Our target was a CoA-binding domain-containing protein from Bacteroidota: MKKKTLVLGASLKPNRYSNIAINRLVSNNQPTVAIGLREGTVNGVTIEKEQVDFKDIDTVTLYLGAKHQPEYYEYIVSLNPKRVIFNPGTENPEFYKILKANNIEVDLACTLVMLATNQY

Our starting binder was a nanobody of 122 residues: EVQLVESGGRLVRTGGSLRLSCAASGRTSDIAIIGWFRQAPGKEREVVAAIYLDNGATWHADFVKGRFTISRDNAKNTVYLQMNSLKPEDTAVYYCAAINFDTVTGSETIYWGQGTQVTVSS

Co-folded model of the target and the binder:
């Protein structure tokens, strides 16, 4: 099943989990878009610097610490994803309340483990 | 190649506590994530908790949140699962798994332990 995914907090550095996540999503045949601080390309996915109005996002996977998330609250709600995954170290109870109020599923998970075990 | 050996599984009463250990050996320098999984009779294997080995960040499944804690020692080849407030539904074989990512190819490899039985009696 295809789940179009926004990787938020994407990195060009190959040893970063967000970089690895882009590679694994592409290898898993998931349509993938990315936003990060530095523009570039990872495995055919362009990292955008701006809050692009991506269409039909199923999943947002967060690789941003909680203190960097508030500038994205309205943006993520506007994308109307089915779920937002909070990867280890990104937990943010304030954001869970916002997402739940907008009928967006909060998933406290590890994206890489979900992909590796076919639970994505 | 990586070898994982789980230990610490035993019979405990409801409300009890138990600590599981996962000892990793072999070519462990490339392991990115160690996770605990469990499989109860007649059910599929499910992830319980995970730890990123480079920065120590952890994740716990909702059904164990507040009760189980994954951790590792500073010598780095042992990962623990502290299990508190145990319930009969926690009865399962517990497995650790090590996940390696090849940063050049993007390939993944998963190494599984043989498992340790945890039984929680009423």
């Amino acid at each position: 099943m295809k789940k179009k995914t926004l990787v938020l907090g994407a990195s060009l550095k190959p040893n970063r989990y967000s970089n690895i996540a882009i590679n694994r999503l592409v290898s898993n045949n998931q349509p993938t878009v990315a936003i990060g601080l530095r523009e570039g390309t990872v495995n055919g996915v362009t990292i955008e610097k701006e809050q692009v109005d991506f269409k039909d996002i199923d999943t947002v996977t967060l690789y941003l610490g909680a203190k960097h998330q508030p500038e994205y609250y309205e943006y993520i709600v506007s994308l109307n994803p089915k779920r937002v995954i909070f990867n280890p170290g990104t937990e943010n109870p304030e954001f869970y309340k916002i997402l739940k109020a907008n009928n967006i599923e909060v998933d406290l998970a590890c994206t890489l483990v979900m992909l590796a075990t076919n639970q994505y | 190649e990586v070898q994982l050996v789980e230990s610490g599984g035993r019979l405990v009463r409801t409300g009890g506590s138990l600590r599981l250990s996962c000892a990793a050996s072999g070519r462990t320098s490339d392991i990115a994530i160690i996770g605990w999984f469990r499989q109860a009779p007649g059910k599929e294997r499910e992830v319980v908790a995970a730890i990123y080995l480079d920065n120590g960040a952890t994740w716990h499944a909702d059904f164990v949140k507040g009760r189980f804690t994954i951790s590792r020692d500073n010598a780095k080849n042992t990962v623990y699962l502290q299990m508190n407030s145990l319930k009969p539904e926690d009865t399962a074989v517990y497995y650790c798994a090590a996940i390696n990512f090849d940063t050049v190819t993007g390939s993944e490899t998963i190494y599984w332990g043989q498992g340790t039985q945890v039984t929680v009696s009423s």

The site took in the target's helical residues Tyr17, Ile20, Asn23 and Arg24, with Pro14 and Asn15 on a neighboring loop. It continued over a largely nonpolar helical patch of Leu112, Val113, Ala116 and Thr117, and included Pro88, Gly89 and Leu108 through Cys110. Numbering here is sequential along each chain, without an antibody scheme. The structures were generated by a model and the effects on binding were predicted from them, so nothing was measured.

The first design changed two residues in the binder's CDR3, Gly106 to Asn and Glu108 to Gln. The glycine's backbone had hydrogen-bonded to target Arg24, while the glutamate had formed a salt bridge with that arginine and touched target Ala116. Predicted affinity rose, and both changes were kept. Asn106 preserved the backbone bond and reached target Asn23, Gln108 replaced the salt bridge with a hydrogen bond, and binder Thr103 gained contact with target Ile20. The broader packing may have helped, though neither change was tested alone.

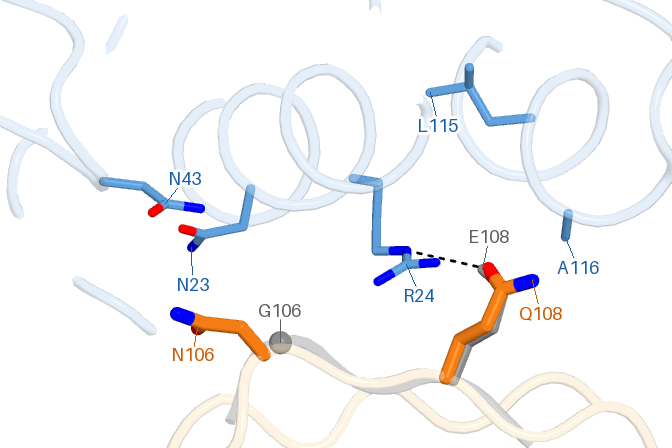
Gly106 to Asn and Glu108 to Gln near target Asn23, Arg24 and Ala116, with old side chains gray, new ones orange and target residues blue. Each close-up shows one of several predicted models, with close polar atoms joined by dashes; some don't hold up in repeat predictions, and the text doesn't count them.

Next came binder Phe101 to Val and Asn106 to Gln. The phenylalanine had rested against target Ile20, Arg24 and Leu112, and the asparagine had met Asn23 and Arg24. Predicted affinity fell sharply, and the pair was dropped. The model could not place this binder with confidence, so there were no new contacts to read. Valine may have been too small to stand in for the ring, but the glutamine could have contributed too.

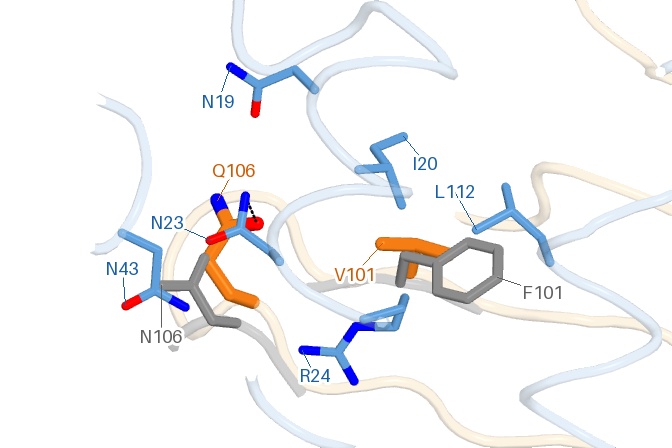
Phe101 to Val and Asn106 to Gln, with target Ile20, Asn23, Arg24 and Leu112.

The third design changed Ser107 to Asp in CDR3, where the serine had only grazed target Arg24. Predicted affinity stayed about level, so serine remained. You might expect an acid near an arginine to form a salt bridge, but the aspartate also just skimmed it. Elsewhere, binder Thr103 lost touch with target Ile20.

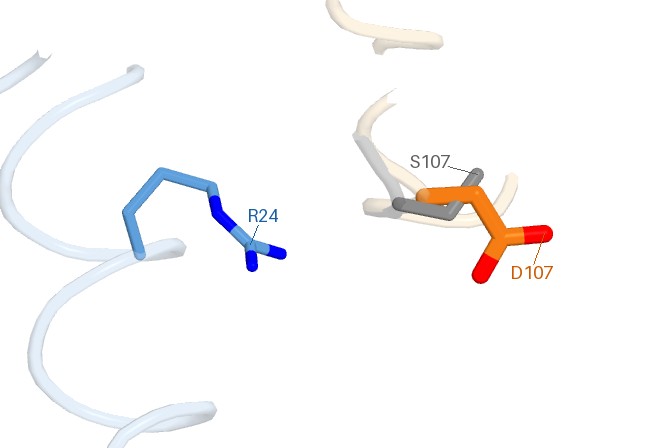
Ser107 to Asp, with target Arg24.

Over in CDR2, the next change was Ala57 to Arg. The alanine had sat against target Pro88. This brought a rise in predicted affinity, and Arg57 was carried forward. It covered target Gly89 as well as Pro88, and binder Trp112 picked up target Thr117. No salt bridge appeared, so the benefit probably came from a longer side chain lying along the target's loop.

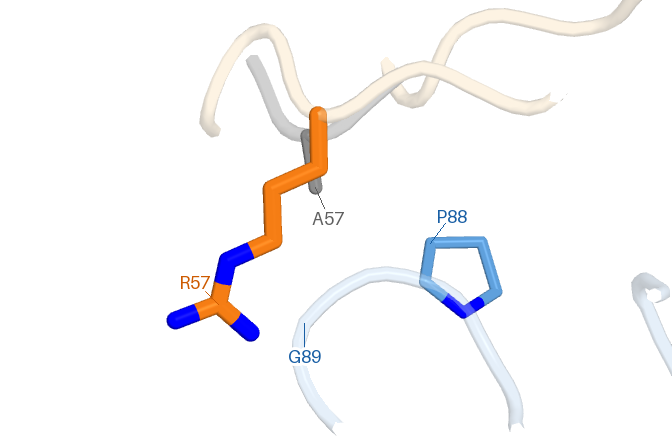
Ala57 to Arg, with target Pro88 and Gly89.

The same binder loop then received Tyr52 to Thr and Asp54 to Leu. The tyrosine had nestled among target Tyr17, Pro88 and Cys110, and the aspartate had hydrogen-bonded to Tyr17. Predicted affinity fell far below that of the best design so far. The binder adopted another pose, with Leu54 against target Leu108 and Thr52 hardly reaching it. Removing both a ring and a polar partner likely undid the hold around target Tyr17.

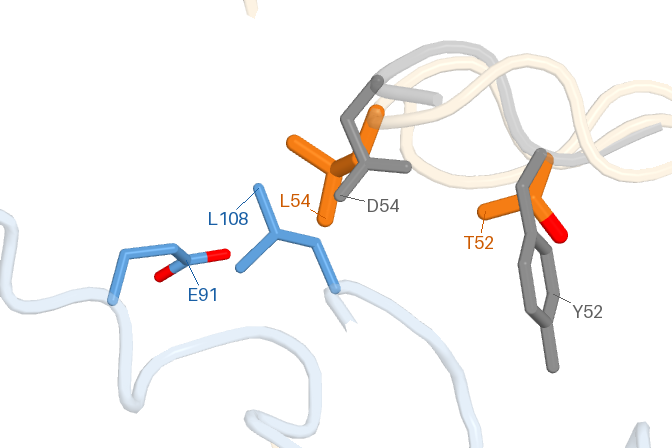
Tyr52 to Thr and Asp54 to Leu near target Glu91 and Leu108, with the old binder laid onto the new pose.

The sixth design changed Ile99 to Asp in CDR3. The isoleucine had lain against target Val113 and Ala116. There was a steep fall in predicted affinity, and isoleucine stayed. No reliable pose emerged, but the chemistry suggested a reason: a carboxylate pressed onto nonpolar side chains gives up its water and gets no hydrogen bonds in return.

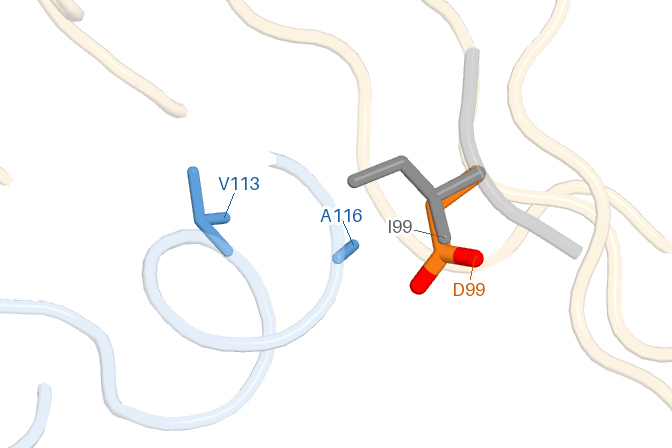
Ile99 to Asp near target Val113 and Ala116, with the variant laid onto the earlier design's pose.

Then came binder Asn106 to Leu. In the best design so far, the asparagine had touched and hydrogen-bonded to target Asn23, with its backbone bonded to Arg24. Predicted affinity hardly moved, and the change was not kept. Leucine still leaned on Asn23 and made the backbone bond, although binder Thr103 lost target Ile20. The side-chain hydrogen bond therefore seemed dispensable.

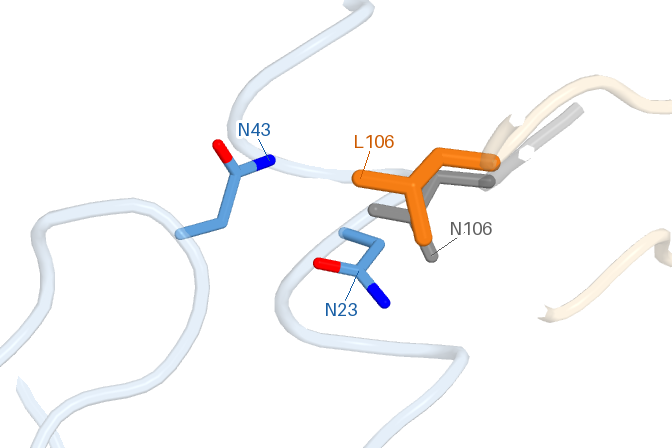
Asn106 to Leu, with target Asn23 and Asn43.

The eighth design changed Thr58 to Phe in CDR2, where the threonine had only brushed target Pro88 and Glu91. Predicted affinity rose, making this the best design so far. Yet the ring made equally faint contact, and binder Trp112 let go of target Thr117. The contacts did not explain this gain.

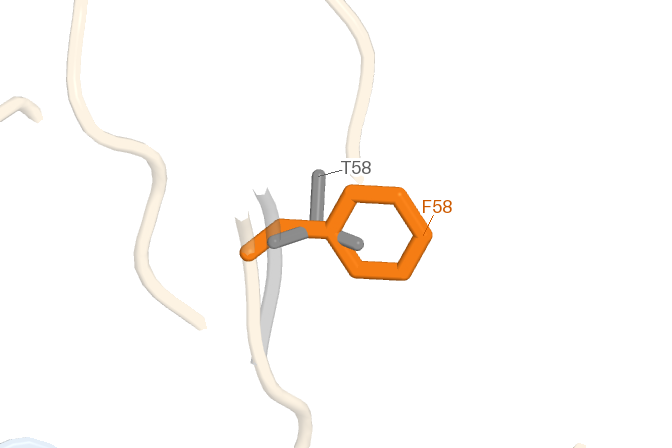
Thr58 to Phe, with no target residue close enough to be drawn.

The following design paired Ile31 to His in CDR1 with Thr103 to Ile in CDR3. Ile31 had had no consistent partner, while Thr103 had touched target Pro14 and Ile20. With the two together, predicted affinity rose, and both went forward. His31 hydrogen-bonded to the backbone of target Asn15 and lay against Asn15, Tyr17 and Ile20. Ile103 added Asn15 to the threonine's contacts. Fuller coverage of this edge of the site was a plausible reason.

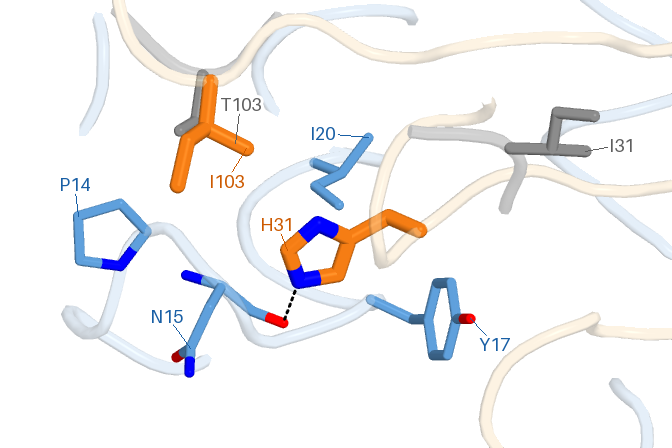
Ile31 to His and Thr103 to Ile, with target Pro14, Asn15, Tyr17 and Ile20.

The tenth design changed binder Tyr52 to Arg and Ile103 to Gly. The tyrosine had contacted target Tyr17, Pro88 and Cys110, and the isoleucine Pro14, Asn15 and Ile20. Predicted affinity fell, and neither change survived. In a shifted pose, Arg52 formed a salt bridge with target Glu91 and touched Leu108, while Gly103 made no lasting contact. The new charge pair apparently could not repay the lost packing.

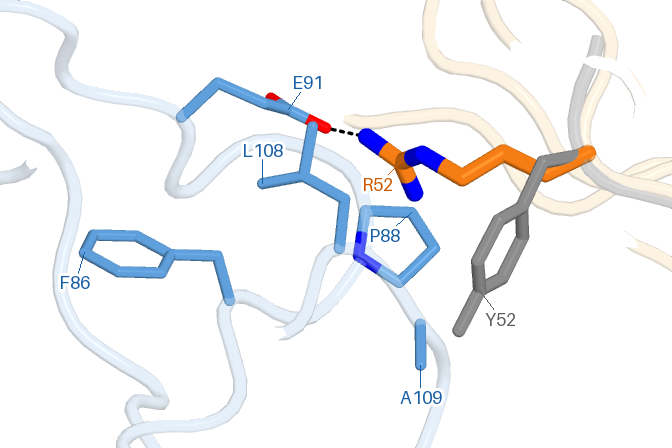
Tyr52 to Arg near target Pro88, Glu91 and Leu108, with the old binder laid onto the new pose.

Another design combined binder Tyr52 to Arg with Phe101 to Leu. One ring had sat among target Tyr17, Pro88 and Cys110, the other against Ile20, Arg24 and Leu112. The fall in predicted affinity was large, so both rings stayed. The pose changed, with Arg52 pairing with target Glu91 and bonding to the backbone of Ala109, and Leu101 moving over to target Tyr17 and Pro88. Every design that replaced Tyr52 had shifted, suggesting that it helped set the binder's orientation, though it was never changed alone.

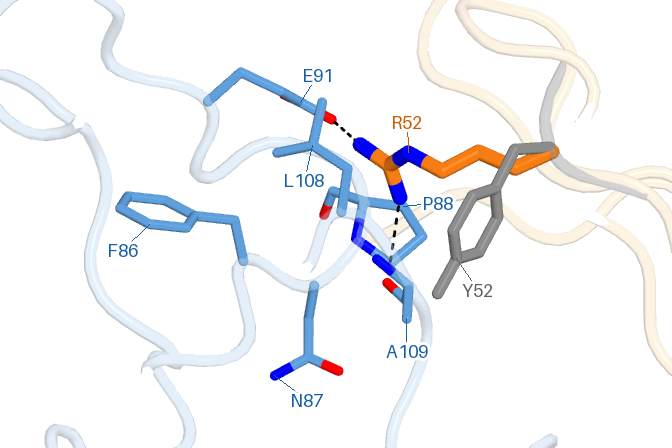
Tyr52 to Arg near target Pro88, Glu91, Leu108 and Ala109, with the old binder laid onto the new pose.

The twelfth design changed binder His31 to Leu. The histidine had bonded to the backbone of target Asn15 and touched Tyr17 and Ile20. Here predicted affinity fell, and histidine was retained. Leucine found no stable contact, and binder Ile103 lost target Asn15. Like the original isoleucine, leucine has no polar group in its side chain, which may be why neither settled beside this loop.

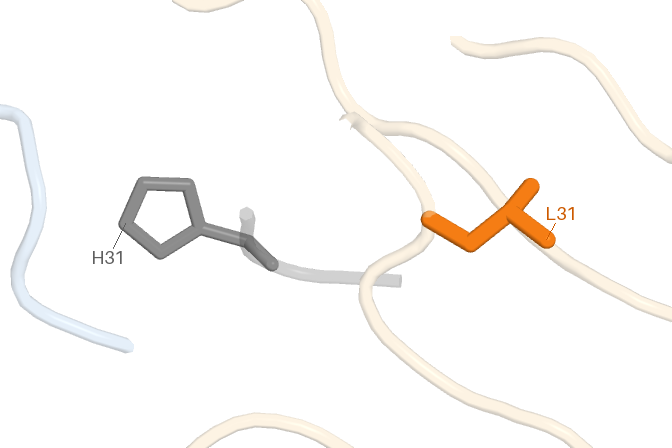
His31 to Leu, with the old binder laid onto the new pose and no target residue near enough to be drawn.

Back in CDR3 came Gln108 to Val and Ile110 to Leu. The glutamine had hydrogen-bonded to target Arg24, and both residues had touched target Ala116. Predicted affinity was essentially unchanged, and the best design so far stood. Val108 met Arg24 without a hydrogen bond, and Leu110 only skimmed target Ala116 and Thr117. This part of the interface appeared forgiving.

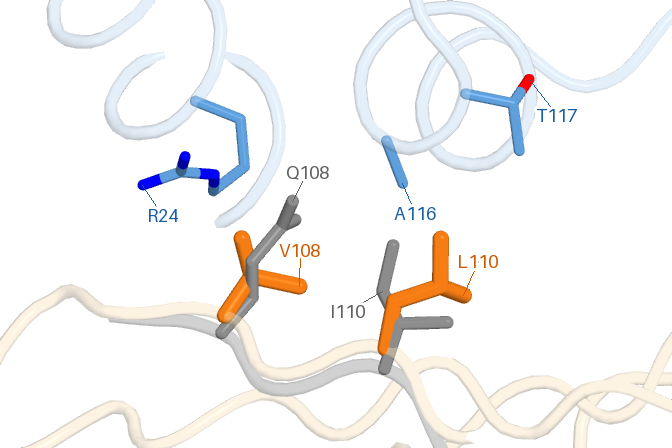
Gln108 to Val and Ile110 to Leu, with target Arg24, Ala116 and Thr117.

The next change was Asp30 to Thr in CDR1, where the aspartate had made no persistent contact with the target. Predicted affinity fell steeply, and the change was discarded. Threonine made no such contact either, yet the binder sat differently. Direct contacts offered no explanation, though the aspartate may have supported the shape of its own loop.

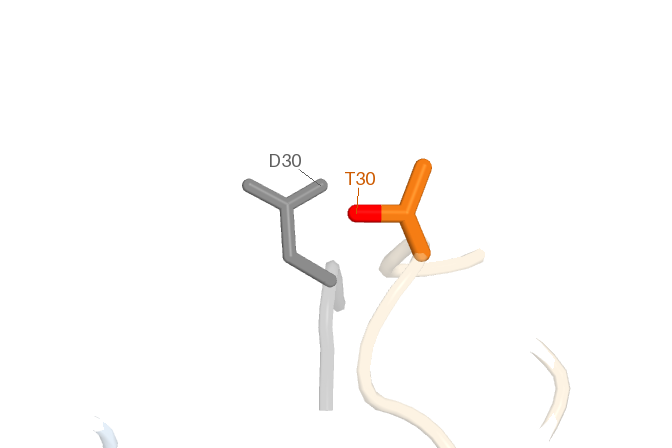
Asp30 to Thr, with the old binder laid onto the new pose and no target residue near enough to be drawn.

The fifteenth design changed binder Thr28 to Leu, His31 to Asn and Phe58 to Ala. The threonine had had no regular partner, the histidine had engaged target Asn15, Tyr17 and Ile20, and the phenylalanine had grazed Pro88 and Glu91. A rise in predicted affinity followed, and all three were kept. Asn31 lay against target Tyr17 and Ile20, with its own backbone hydrogen-bonded to Tyr17, while Leu28 and Ala58 remained peripheral. The new bond may have helped, but the three effects could not be separated.

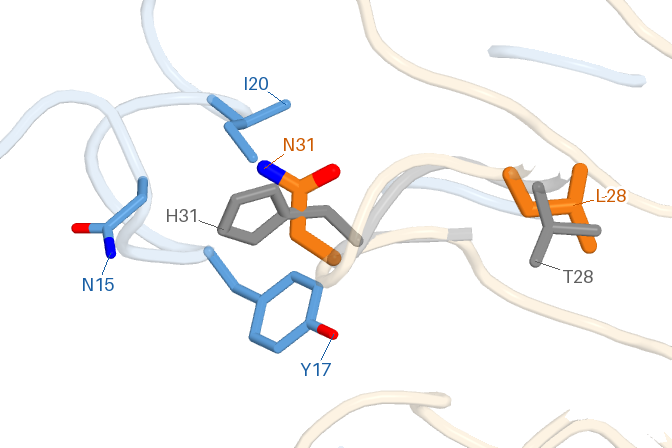
His31 to Asn and Thr28 to Leu, with target Asn15, Tyr17 and Ile20.

After that came binder Asn31 to Ile, Ala58 to Thr and Asn106 to Leu. On the target, Asn31 had met Tyr17 and Ile20, Ala58 had brushed Pro88 and Glu91, and Asn106 had engaged Asn23 and Arg24. Predicted affinity fell a long way, and the set was dropped. Ile31 disengaged, Thr58 stayed marginal and Leu106 preserved the old contacts, while the backbone of binder Arg45 gained a hydrogen bond to target Gln119. Since Leu106 alone had been neutral, position 31 was the likeliest cause, possibly together with 58.

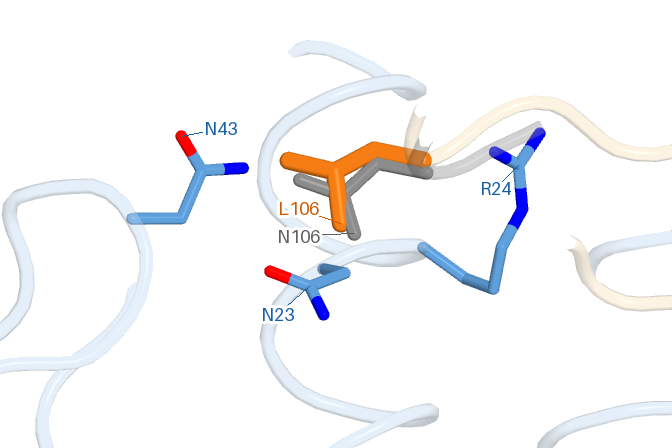
Asn106 to Leu, with target Asn23, Arg24 and Asn43.

The seventeenth design changed binder Ile103 to Thr and Ser107 to Thr. The isoleucine had covered target Pro14, Asn15 and Ile20, and the serine had just reached Arg24. Predicted affinity held about steady, and neither change was adopted. Thr103 kept Pro14 and Ile20 but lost Asn15, and Thr107 remained at the fringe. That hinted that the earlier paired gain had owed more to binder position 31 than to 103.

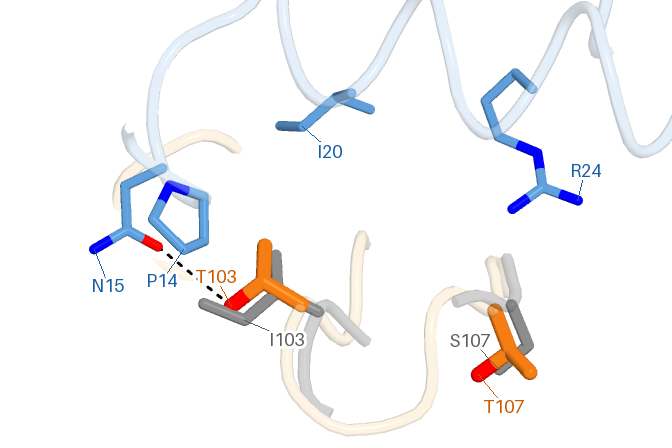
Ile103 to Thr and Ser107 to Thr, with target Pro14, Asn15, Ile20 and Arg24.

The best design overall was thus the fifteenth, with a confidently modelled interface and a predicted affinity far above the start. It differed from the starting binder by Leu28, Asn31, Arg57, Ala58, Ile103, Asn106 and Gln108, and its sequence was: EVQLVESGGRLVRTGGSLRLSCAASGRLSDNAIIGWFRQAPGKEREVVAAIYLDNGRAWHADFVKGRFTISRDNAKNTVYLQMNSLKPEDTAVYYCAAINFDIVTNSQTIYWGQGTQVTVSS

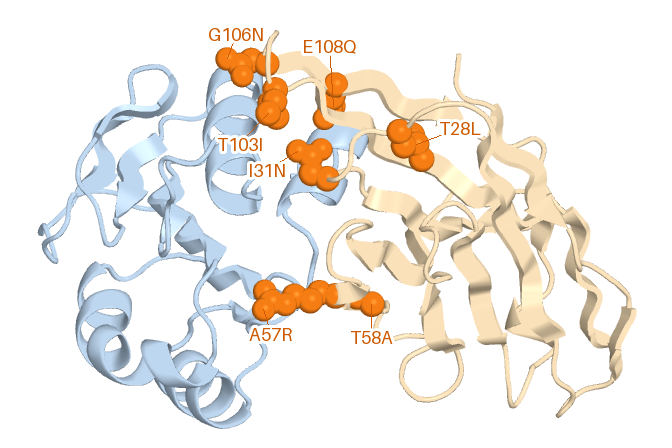
The whole final complex, with the target pale blue, the binder pale orange and the side chains that differ from the start as orange spheres.

So what did this target want from a binder? The predictions favored an aromatic and nonpolar core: binder Tyr52 against target Tyr17, Pro88 and Cys110, binder Phe101 against Ile20 and Leu112, and binder Ile99 against Val113 and Ala116. Binder Asp54 supplied a hydrogen bond to target Tyr17. The binder's Ile33, Phe37 and Trp59 also lined the interface but were never varied.

Around that core, the predictions favored a polar asparagine or histidine at binder position 31, the long reach of arginine at 57 and, for reasons the contacts left open, aspartate at 30. They tolerated isoleucine or threonine at 103, asparagine or leucine at 106, and some variety at 107, 108 and 110, while 58 gave no clear rule. They argued against an acid at 99, leucine or isoleucine at 31, and designs that gave up the rings at 52 or 101, even when a new salt bridge came in exchange.